# Nanobody swaps against a proteic killer suppression protein

The target is the proteic killer suppression protein from Raineyella, possibly a single domain of it.

Target sequence: MRAVDKRLERLANDDAARTKQLGAQAARRLLLRINELKSCSSEAELRAGPGNWHPVLHDWPGCLAGRVSGDFRIIVELMNDGEPYWLIKEIGHAYEH

Starting nanobody, numbered sequentially along the chain: QVQLQESGGGLVQPGGSLRLSCAASGSVSGFDEGGWYRQAPGKQREPVAISADNLPPYYAEPVKGRFTISRDNAQNKVYLQMNSLKPEDTAVYYCWLVPYTSTKVSWGQGTQVTVSS

Backbone model:
């Protein structure tokens, strides 16, 4: 599992940063989504688990979105660079444009 | 430790209704997310419905308009009302929830739902 920038990597890996930026409830849900990513190696497996992981066809083609809060999502893409891994592309307003 | 007990499964004819209930016990004082998954013979477990605080419920496409998820946070229960049941709904239904006191998903052992003539 990787992130496109250091801010997203910190949100994925630092409990204090999540809570400070997102508040307690959204930080908990983000941690659940992160743990789901660490335990799944395919889109089918991820979508079969909790988190309401679903495609975001127009804004994020080829990506899945997981629920974090009312208008916050985590956006990921399954990458293959010799081995499969999840790339975190956004944590925030998934349809804010 | 949290323990989940499903109830309300059984045998029902097509077009019938069932109400599944899931009760959490142990070290639990409310929960954030909870829902239902199902697994039919020879298939992977799939989502059915998901409830979470301050979010609209999610329903899988095959069950939209027929199934309704509800919750009682004070009693640590989640429910699934299943109407207009079809043979394709035959599966073991598993409840799951995430207590506010945990960062892990708790799963029940499942309840059988059989829809057959």
């Amino acid at each position: 599992m990787r992130a496109v920038d250091k801010r997203l990597e910190r949100l994925a890996n630092d409990d204090a940063a999540r809570t400070k930026q997102l508040g307690a409830q959204a930080a908990r849900r983000l941690l659940l989504r992160i743990n789901e990513l660490k335990s799944c190696s395919s889109e089918a497996e991820l979508r079969a688990g909790p988190g309401n992981w679903h495609p975001v066809l127009h804004d994020w083609p080829g990506c899945l979105a997981g629920r974090v809060s009312g208008d916050f999502r985590i956006i990921v893409e399954l990458m293959n660079d010799g081995e499969p891994y999840w790339l975190i592309k956004e944590i925030g307003h998934a349809y804010e444009h | 430790q949290v323990q989940l007990q499903e109830s309300g499964g059984g045998l029902v004819q097509p077009g019938g209704s069932l109400r599944l209930s899931c009760a959490a016990s142990g070290s639990v004082s409310g929960f954030d997310e909870g829902g239902w998954y199902r697994q039919a013979p020879g298939k992977q477990r799939e989502p059915v419905a998901i409830s979470a605080d301050n979010l609209p419920p999610y329903y899988a496409e095959p069950v939209k308009g027929r199934f309704t998820i509800s919750r009682d946070n004070a009693q640590n229960k989640v429910y699934l009302q299943m109407n207009s049941l079809k043979p394709e709904d035959t599966a073991v239904y598993y409840c799951w929830l995430v207590p506010y006191t945990s960062t892990k998903v708790s799963w029940g052992q499942g309840t059988q739902v059989t829809v057959s003539s």

All structures and binding outcomes here are computed predictions, and no experiment backs them.

## Trial 1: Y100E

Problem: Is Y100E, in the binder's CDR3, a predicted upgrade over the starting sequence?

Solution: No, it is a predicted downgrade, so the start remains the parent sequence. Tyr100 hydrogen-bonds through its backbone to target Arg28. Glutamate might seem a natural partner for arginine, but the variant cannot be placed reliably on the target, so contacts do not explain the loss.

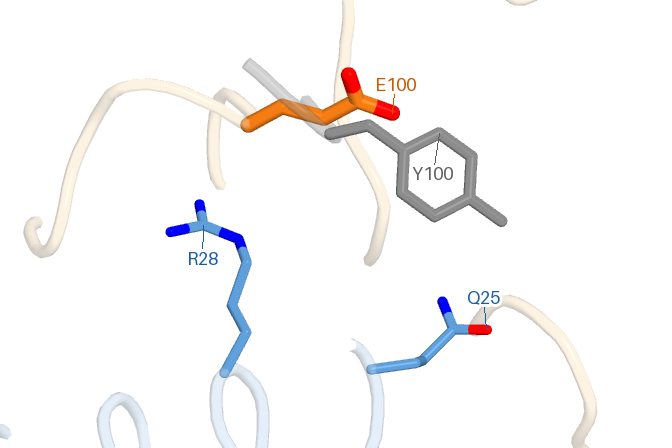
Y100E near target Gln25 and Arg28, with the old side chain gray, the new one orange and target residues blue. These views use one predicted model apiece and draw its polar contacts as dashes; the text goes by what most predictions agree on, which may be fewer bonds.

## Trial 2: L55E

Problem: Could L55E, in CDR2, boost binding to the target?

Solution: Yes, predicted binding improves, and Glu55 joins the parent sequence. Leu55 lies against target Arg29, Arg67, Ser69 and Gly70. Glutamate forms salt bridges with both arginines, still touches Ser69 and hydrogen-bonds to the Gly70 backbone. Matching this patch's positive charge probably outweighs the loss of binder Pro56's backbone bond to Arg67.

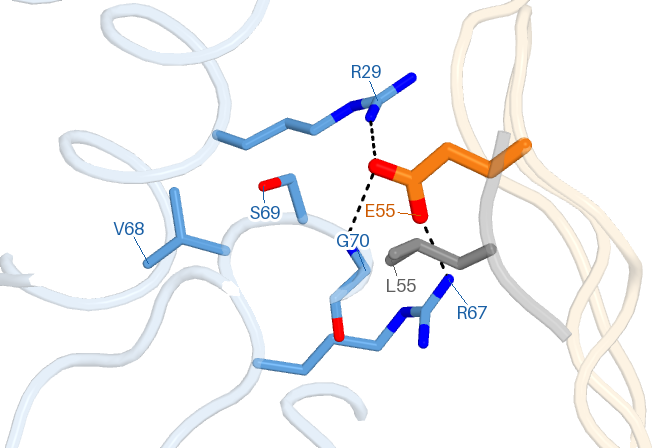
L55E among target Arg29, Arg67, Ser69 and Gly70.

## Trial 3: D32E and Y58F

Problem: Is the variant with D32E in CDR1 and Y58F in CDR2 predicted to be the better binder?

Solution: No, it is predicted worse, and both swaps are dropped. Asp32 forms salt bridges with target Arg28 and Arg29, while Tyr58 rests on target Asn52. Both swaps are conservative, yet the variant yields no dependable bound structure, and neither can be singled out.

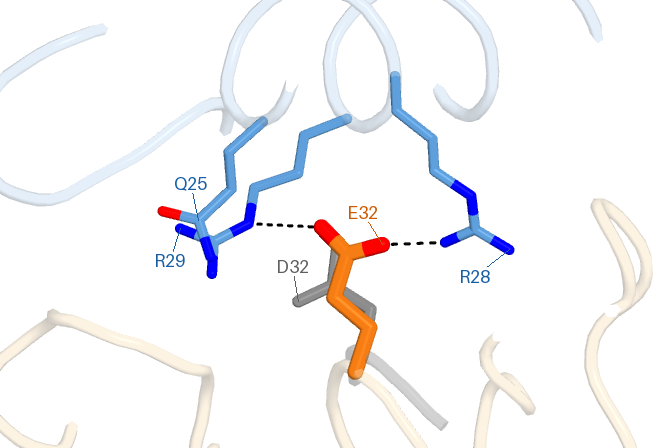
D32E beside target Gln25, Arg28 and Arg29.

## Trial 4: P99K

Problem: Is P99K, in CDR3, an upgrade over the parent sequence?

Solution: No, it is a large predicted downgrade, so Pro99 stays. The proline's backbone hydrogen-bonds to target Arg28, whereas the lysine variant has no trustworthy placement. A long, positive side chain may be unwelcome near arginine, though there are no contacts to confirm this.

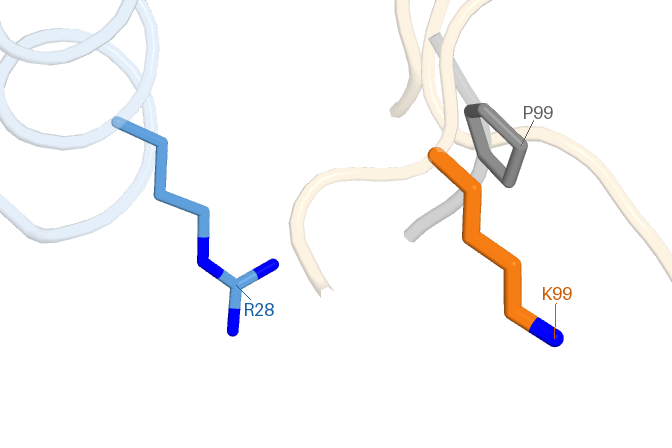
P99K next to target Arg28.

## Trial 5: V98Y

Problem: Could V98Y, in CDR3, strengthen the binder's hold?

Solution: Yes, binding is expected to strengthen, and Tyr98 is carried forward. Valine touches only target Leu32. Tyrosine keeps that contact, reaches target Pro50 and hydrogen-bonds to target Glu36, while binder Thr103 also meets Leu32. A ring tipped with a hydroxyl seems well suited to a nonpolar patch bordered by an acid.

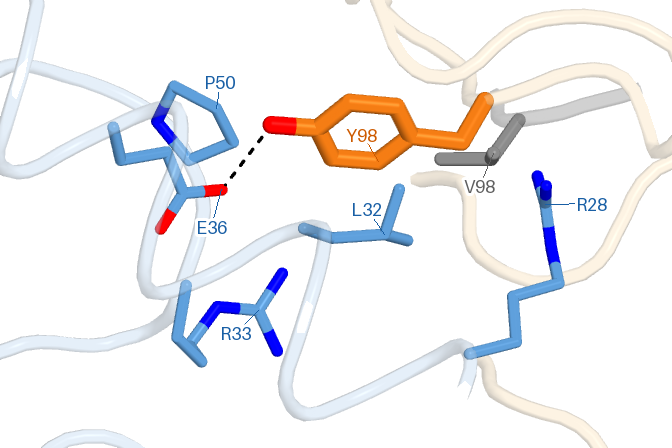
V98Y with target Leu32, Glu36 and Pro50.

## Trial 6: D32V and E55L

Problem: Is the variant combining D32V and E55L predicted to bind better?

Solution: No, it is predicted worse, and both acids stay. Val32 touches target Arg28 and Leu32 but cannot make aspartate's salt bridges to Arg28 and Arg29. Leu55 lies against target Arg29, Arg67 and Ser69, without glutamate's bridge to Arg29 or bond to the Gly70 backbone. Lost charge pairing is the likely cause, though each swap's share is unknown.

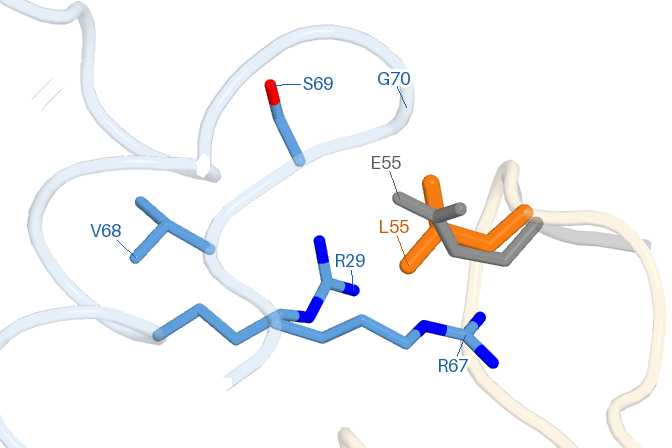
E55L facing target Arg29, Arg67, Ser69 and Gly70.

## Trial 7: D53Y

Problem: Is D53Y, in CDR2, an upgrade for binding?

Solution: No, the prediction is a sideways move, and the parent sequence stands. Either residue hydrogen-bonds to target Arg29 through its backbone, which may explain why the side chain matters little. The binder also loses Asn54's bond to target Gln25 and the links from Asp32 and Tyr100 to target Arg28, at no evident cost.

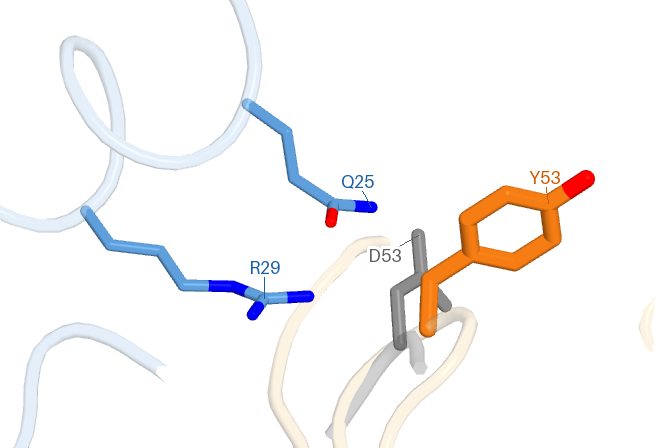
D53Y near target Gln25 and Arg29.

## Trial 8: T103W

Problem: Could T103W, in CDR3, raise affinity?

Solution: No, predicted affinity stays level, and the swap is not adopted here. Threonine already touches target Leu31 and Leu32 on a helix. Tryptophan extends to target Arg28, which binder Tyr100 now also leans on, while framework Gln44 loses contact with target Ala48. Covering more of the helix brings no net benefit.

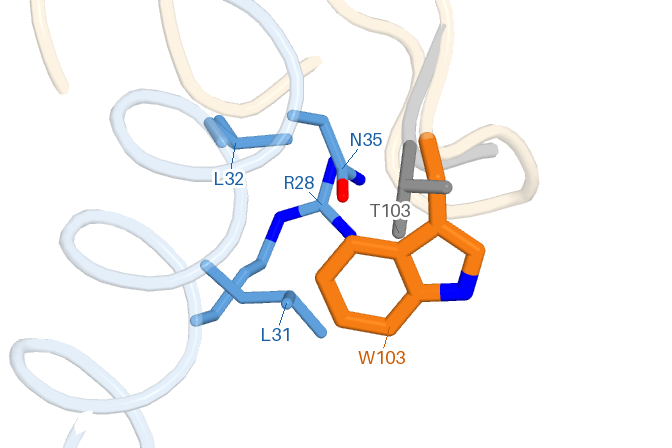
T103W against target Arg28, Leu31, Leu32 and Asn35.

## Trial 9: A52Y and T103W

Problem: Is the variant pairing A52Y in CDR2 with T103W predicted to be the better binder?

Solution: Yes, it is predicted better, and both swaps enter the parent sequence. Binder Ala52 only grazes target Arg29, whereas tyrosine lies against Arg29 and Arg67. Trp103 again spans target Arg28, Leu31 and Leu32. Binder Asp32 and Tyr100 replace Asn54 as hydrogen-bond partners of target Gln25, and Tyr100 trades its backbone bond to Arg28 for packing.

Since T103W alone is neutral, the gain probably comes from Tyr52, by itself or together with Trp103. Aromatic rings generally sit well against arginine's flat, charged end.

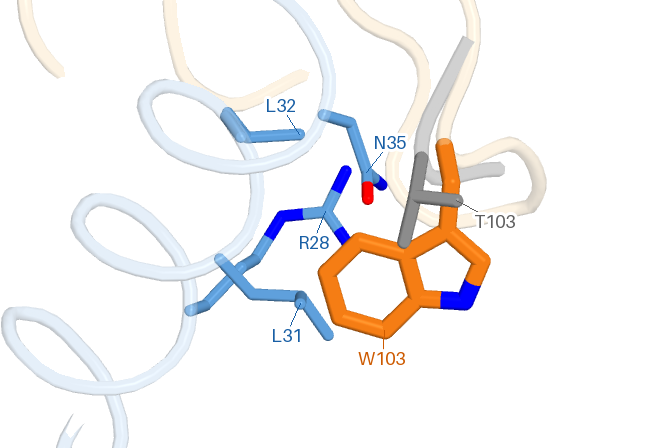
T103W alongside target Arg28, Leu31 and Leu32.

## Trial 10: Y52W and N54F

Problem: Are Y52W and N54F, both in CDR2, an upgrade over the parent sequence?

Solution: No, they are a predicted downgrade and are discarded. Trp52 touches the same target arginines as tyrosine, and Phe54 merely brushes target Gln25, where Asn54 has no steady contact. Binder Tyr100 regains its backbone bond to target Arg28, but Asp32 loses its salt bridge to Arg28 and Glu33 lets go of target Arg29. The added bulk may disturb CDR1, though either swap could be responsible.

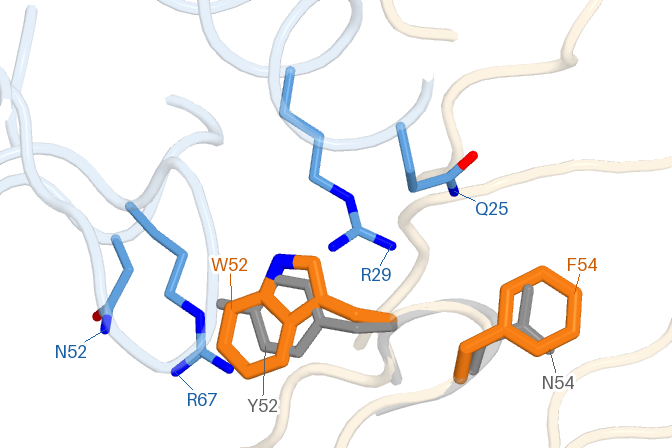
Y52W and N54F with target Gln25, Arg29, Asn52 and Arg67.

## Trial 11: Y98W

Problem: Could Y98W boost binding?

Solution: No, predicted binding falls sharply, so Tyr98 stays. Tryptophan keeps target Leu32 but meets Arg28 and Arg29, giving up the Pro50 contact and the hydrogen bond to Glu36. Binder Glu33, Tyr37 and Trp103 each lose some packing too. The site appears to need tyrosine's shape and hydroxyl more than a larger ring.

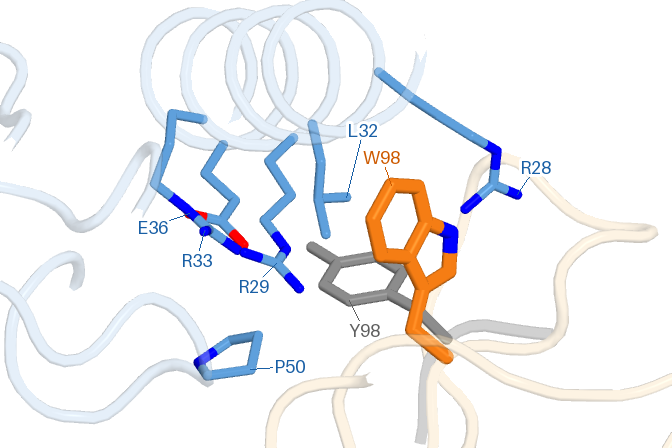
Y98W amid target Arg28, Arg29, Leu32, Glu36 and Pro50.

## Trial 12: W103L

Problem: Is the W103L variant predicted to be the better binder?

Solution: No, it is predicted comparable, and Trp103 remains. Leucine covers target Leu31 and Leu32 but falls short of Arg28, to which binder Tyr100 regains a backbone bond. Threonine, tryptophan and leucine all touch the two target leucines, suggesting that further reach is optional.

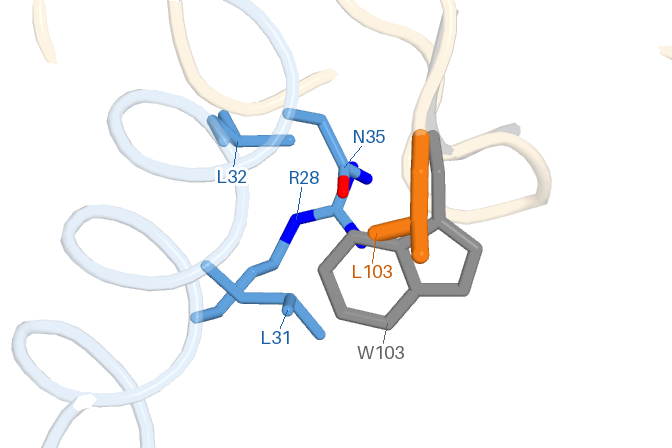
W103L beside target Arg28, Leu31 and Leu32.

## Trial 13: E33D and Y58L

Problem: Are E33D in CDR1 and Y58L in CDR2 an upgrade?

Solution: No, they are a steep predicted downgrade, and neither is kept. Glu33 forms salt bridges with target Arg29 and Arg33, while the shorter aspartate reaches only Arg29. Tyr58 rests on target Asn52, but leucine only skims Asn52 and Arg67. Binder Asp32 also loses its hold on target Gln25 and Arg29. Both swapped positions shed contacts, so this trial alone cannot divide the blame.

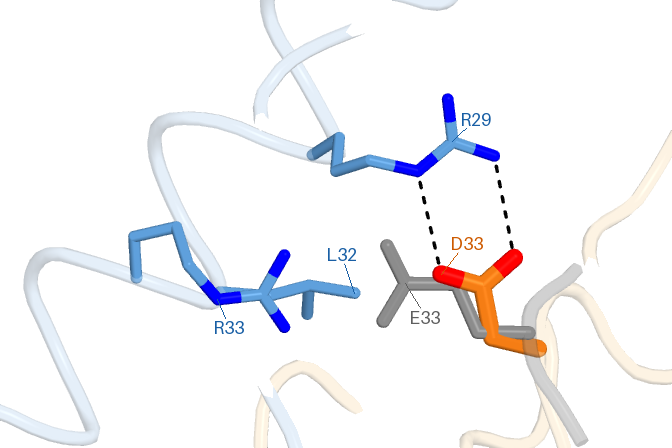
E33D near target Arg29, Leu32 and Arg33.

## Trial 14: E55I

Problem: Could E55I tighten binding?

Solution: No, binding is expected to weaken, and Glu55 stays. Isoleucine touches target Arg29 and Ser69 but forfeits the salt bridges to Arg29 and Arg67 and the bond to the Gly70 backbone. Binder Asn54 gains contacts, while Asp32 and Asp53 each lose a link to a target arginine. Leucine also trails glutamate here, which points to a need for the carboxylate.

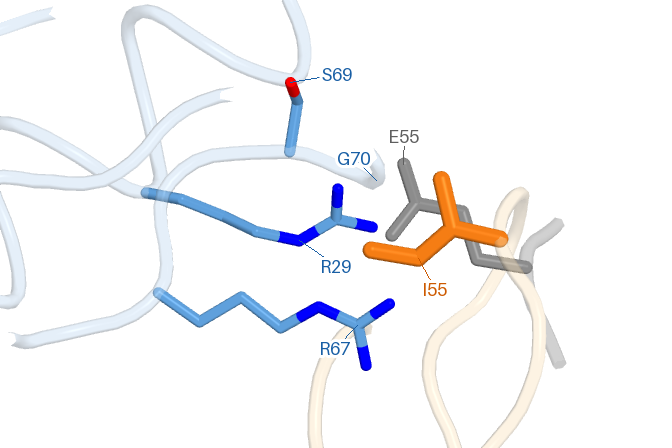
E55I with target Arg29, Arg67, Ser69 and Gly70.

## Trial 15: Y100R and V105K

Problem: Is the variant with Y100R and V105K, both in CDR3, predicted to bind better?

Solution: No, it is predicted far worse, and the parent sequence is unchanged. Tyr100 bonds to target Gln25 and leans on Arg28, whereas Arg100 offers only a backbone bond to Arg28. Lys105 touches target Pro50, as valine does, but binder Asp32, Glu33 and Tyr37 each lose a contact. Extra positive charge plausibly suits this arginine-rich surface poorly, though neither swap is tested alone.

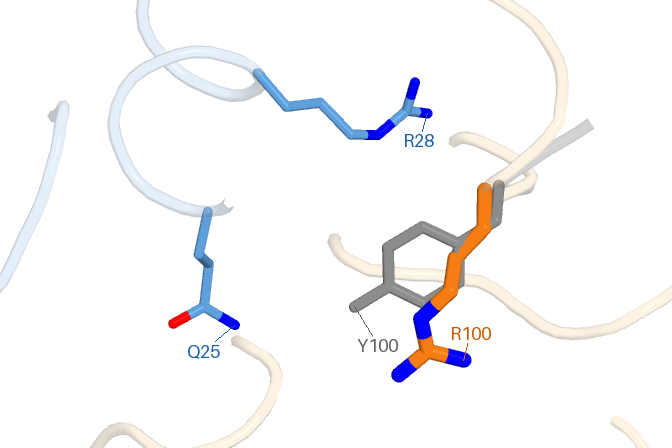
Y100R beside target Gln25 and Arg28.

## Trial 16: P99S

Problem: Is P99S an upgrade over the parent sequence?

Solution: No, it is a predicted sideways move, so Pro99 is retained. Serine preserves the backbone bond to target Arg28, although binder Asp32 loses its salt bridge to that residue. Proline's ring therefore seems dispensable, and the P99K result more likely reflects lysine's charge or length.

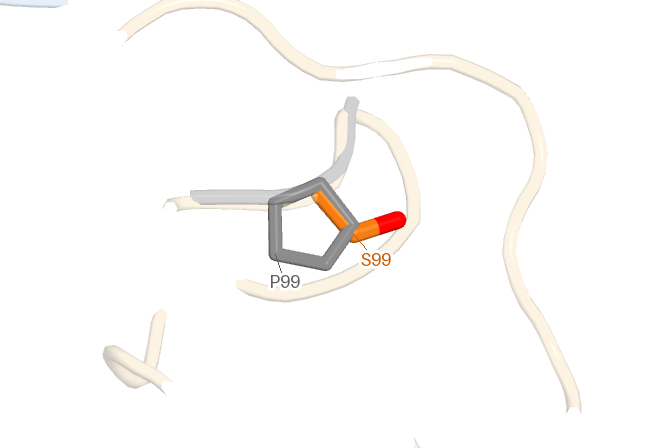
P99S, with no target residue close enough to be drawn.

## Trial 17: E33D

Problem: Could E33D on its own boost binding?

Solution: No, predicted binding drops steeply, and Glu33 stays. Aspartate again keeps the salt bridge to target Arg29 but misses target Arg33. Neighbouring binder Asp32 leans on target Arg28 while losing Gln25 and Arg29. The charge is unchanged, so reach is the likely issue: removing one methylene group is enough for a large loss, even without Y58L.

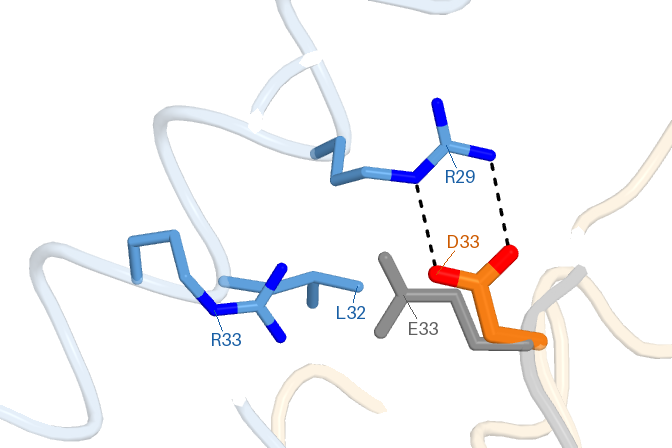
E33D facing target Arg29, Leu32 and Arg33.

## Trial 18: Y100V

Problem: Is the Y100V variant predicted to be the better binder?

Solution: No, it is predicted worse, and Tyr100 is kept. Valine makes only a backbone bond to target Arg28, lacking tyrosine's packing there and its bond to Gln25. Binder Asp32 also loses contacts with target Gln25, Arg28 and Arg29. Every variant that replaces Tyr100 fares worse, suggesting that its ring helps seat this part of the interface.

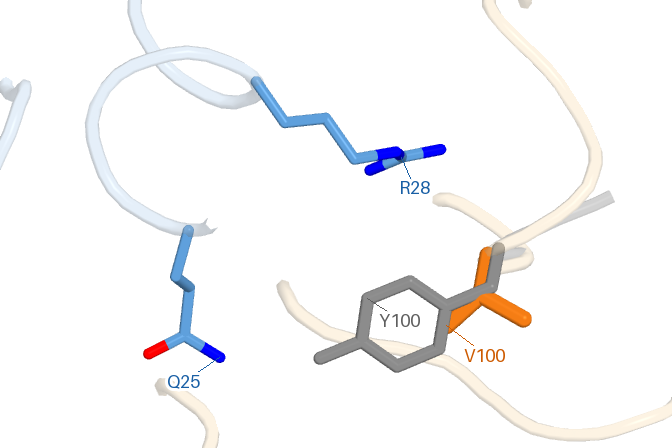
Y100V near target Gln25 and Arg28.

## The best design and what the target wants

The best design comes from trial 9 and carries A52Y, L55E, V98Y and T103W. It is predicted to bind far better than the start, with moderate confidence in the modelled interface.

Final sequence: QVQLQESGGGLVQPGGSLRLSCAASGSVSGFDEGGWYRQAPGKQREPVAISYDNEPPYYAEPVKGRFTISRDNAQNKVYLQMNSLKPEDTAVYYCWLYPYTSWKVSWGQGTQVTVSS

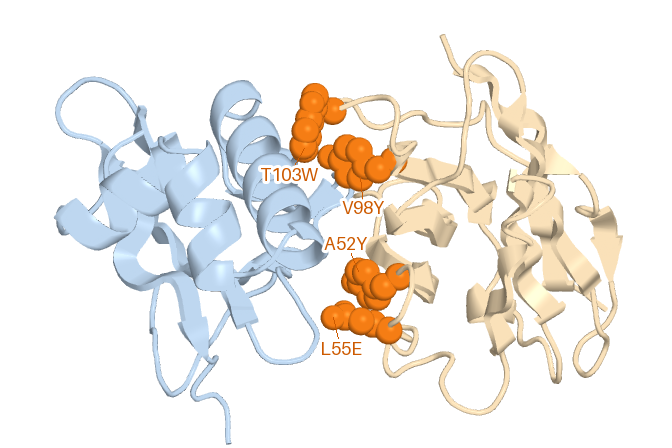
The whole final complex, with the target pale blue, the binder pale orange and side chains that differ from the start as orange spheres.

The predictions favor acids that can reach the target's arginines. Binder Glu55 pairs with target Arg29 and Arg67, and binder Glu33 seems to need its full length to span target Arg29 and Arg33. Binder Asp32 pairs with target Arg28 and Arg29 and looks worth keeping, although it is never swapped alone.

They also favor tyrosine at binder positions 52, 98 and 100. Tyr52 lies against target arginines, Tyr98 links target Leu32, Pro50 and Glu36, and Tyr100 engages target Gln25 and Arg28. Binder Tyr37, Trp96, Val105 and Trp107 surround target Pro50, though their individual contributions are untested. There is more freedom at binder positions 53 and 99, which bond through the backbone, and at 103, where threonine, leucine and tryptophan all serve.

The predictions argue against shortening Glu33, putting a nonpolar residue at 55, enlarging Tyr98 to tryptophan or replacing Tyr100. They also disfavor adding bulk at 52 and 54 together, and bringing positive charge into CDR3 near the target's arginines.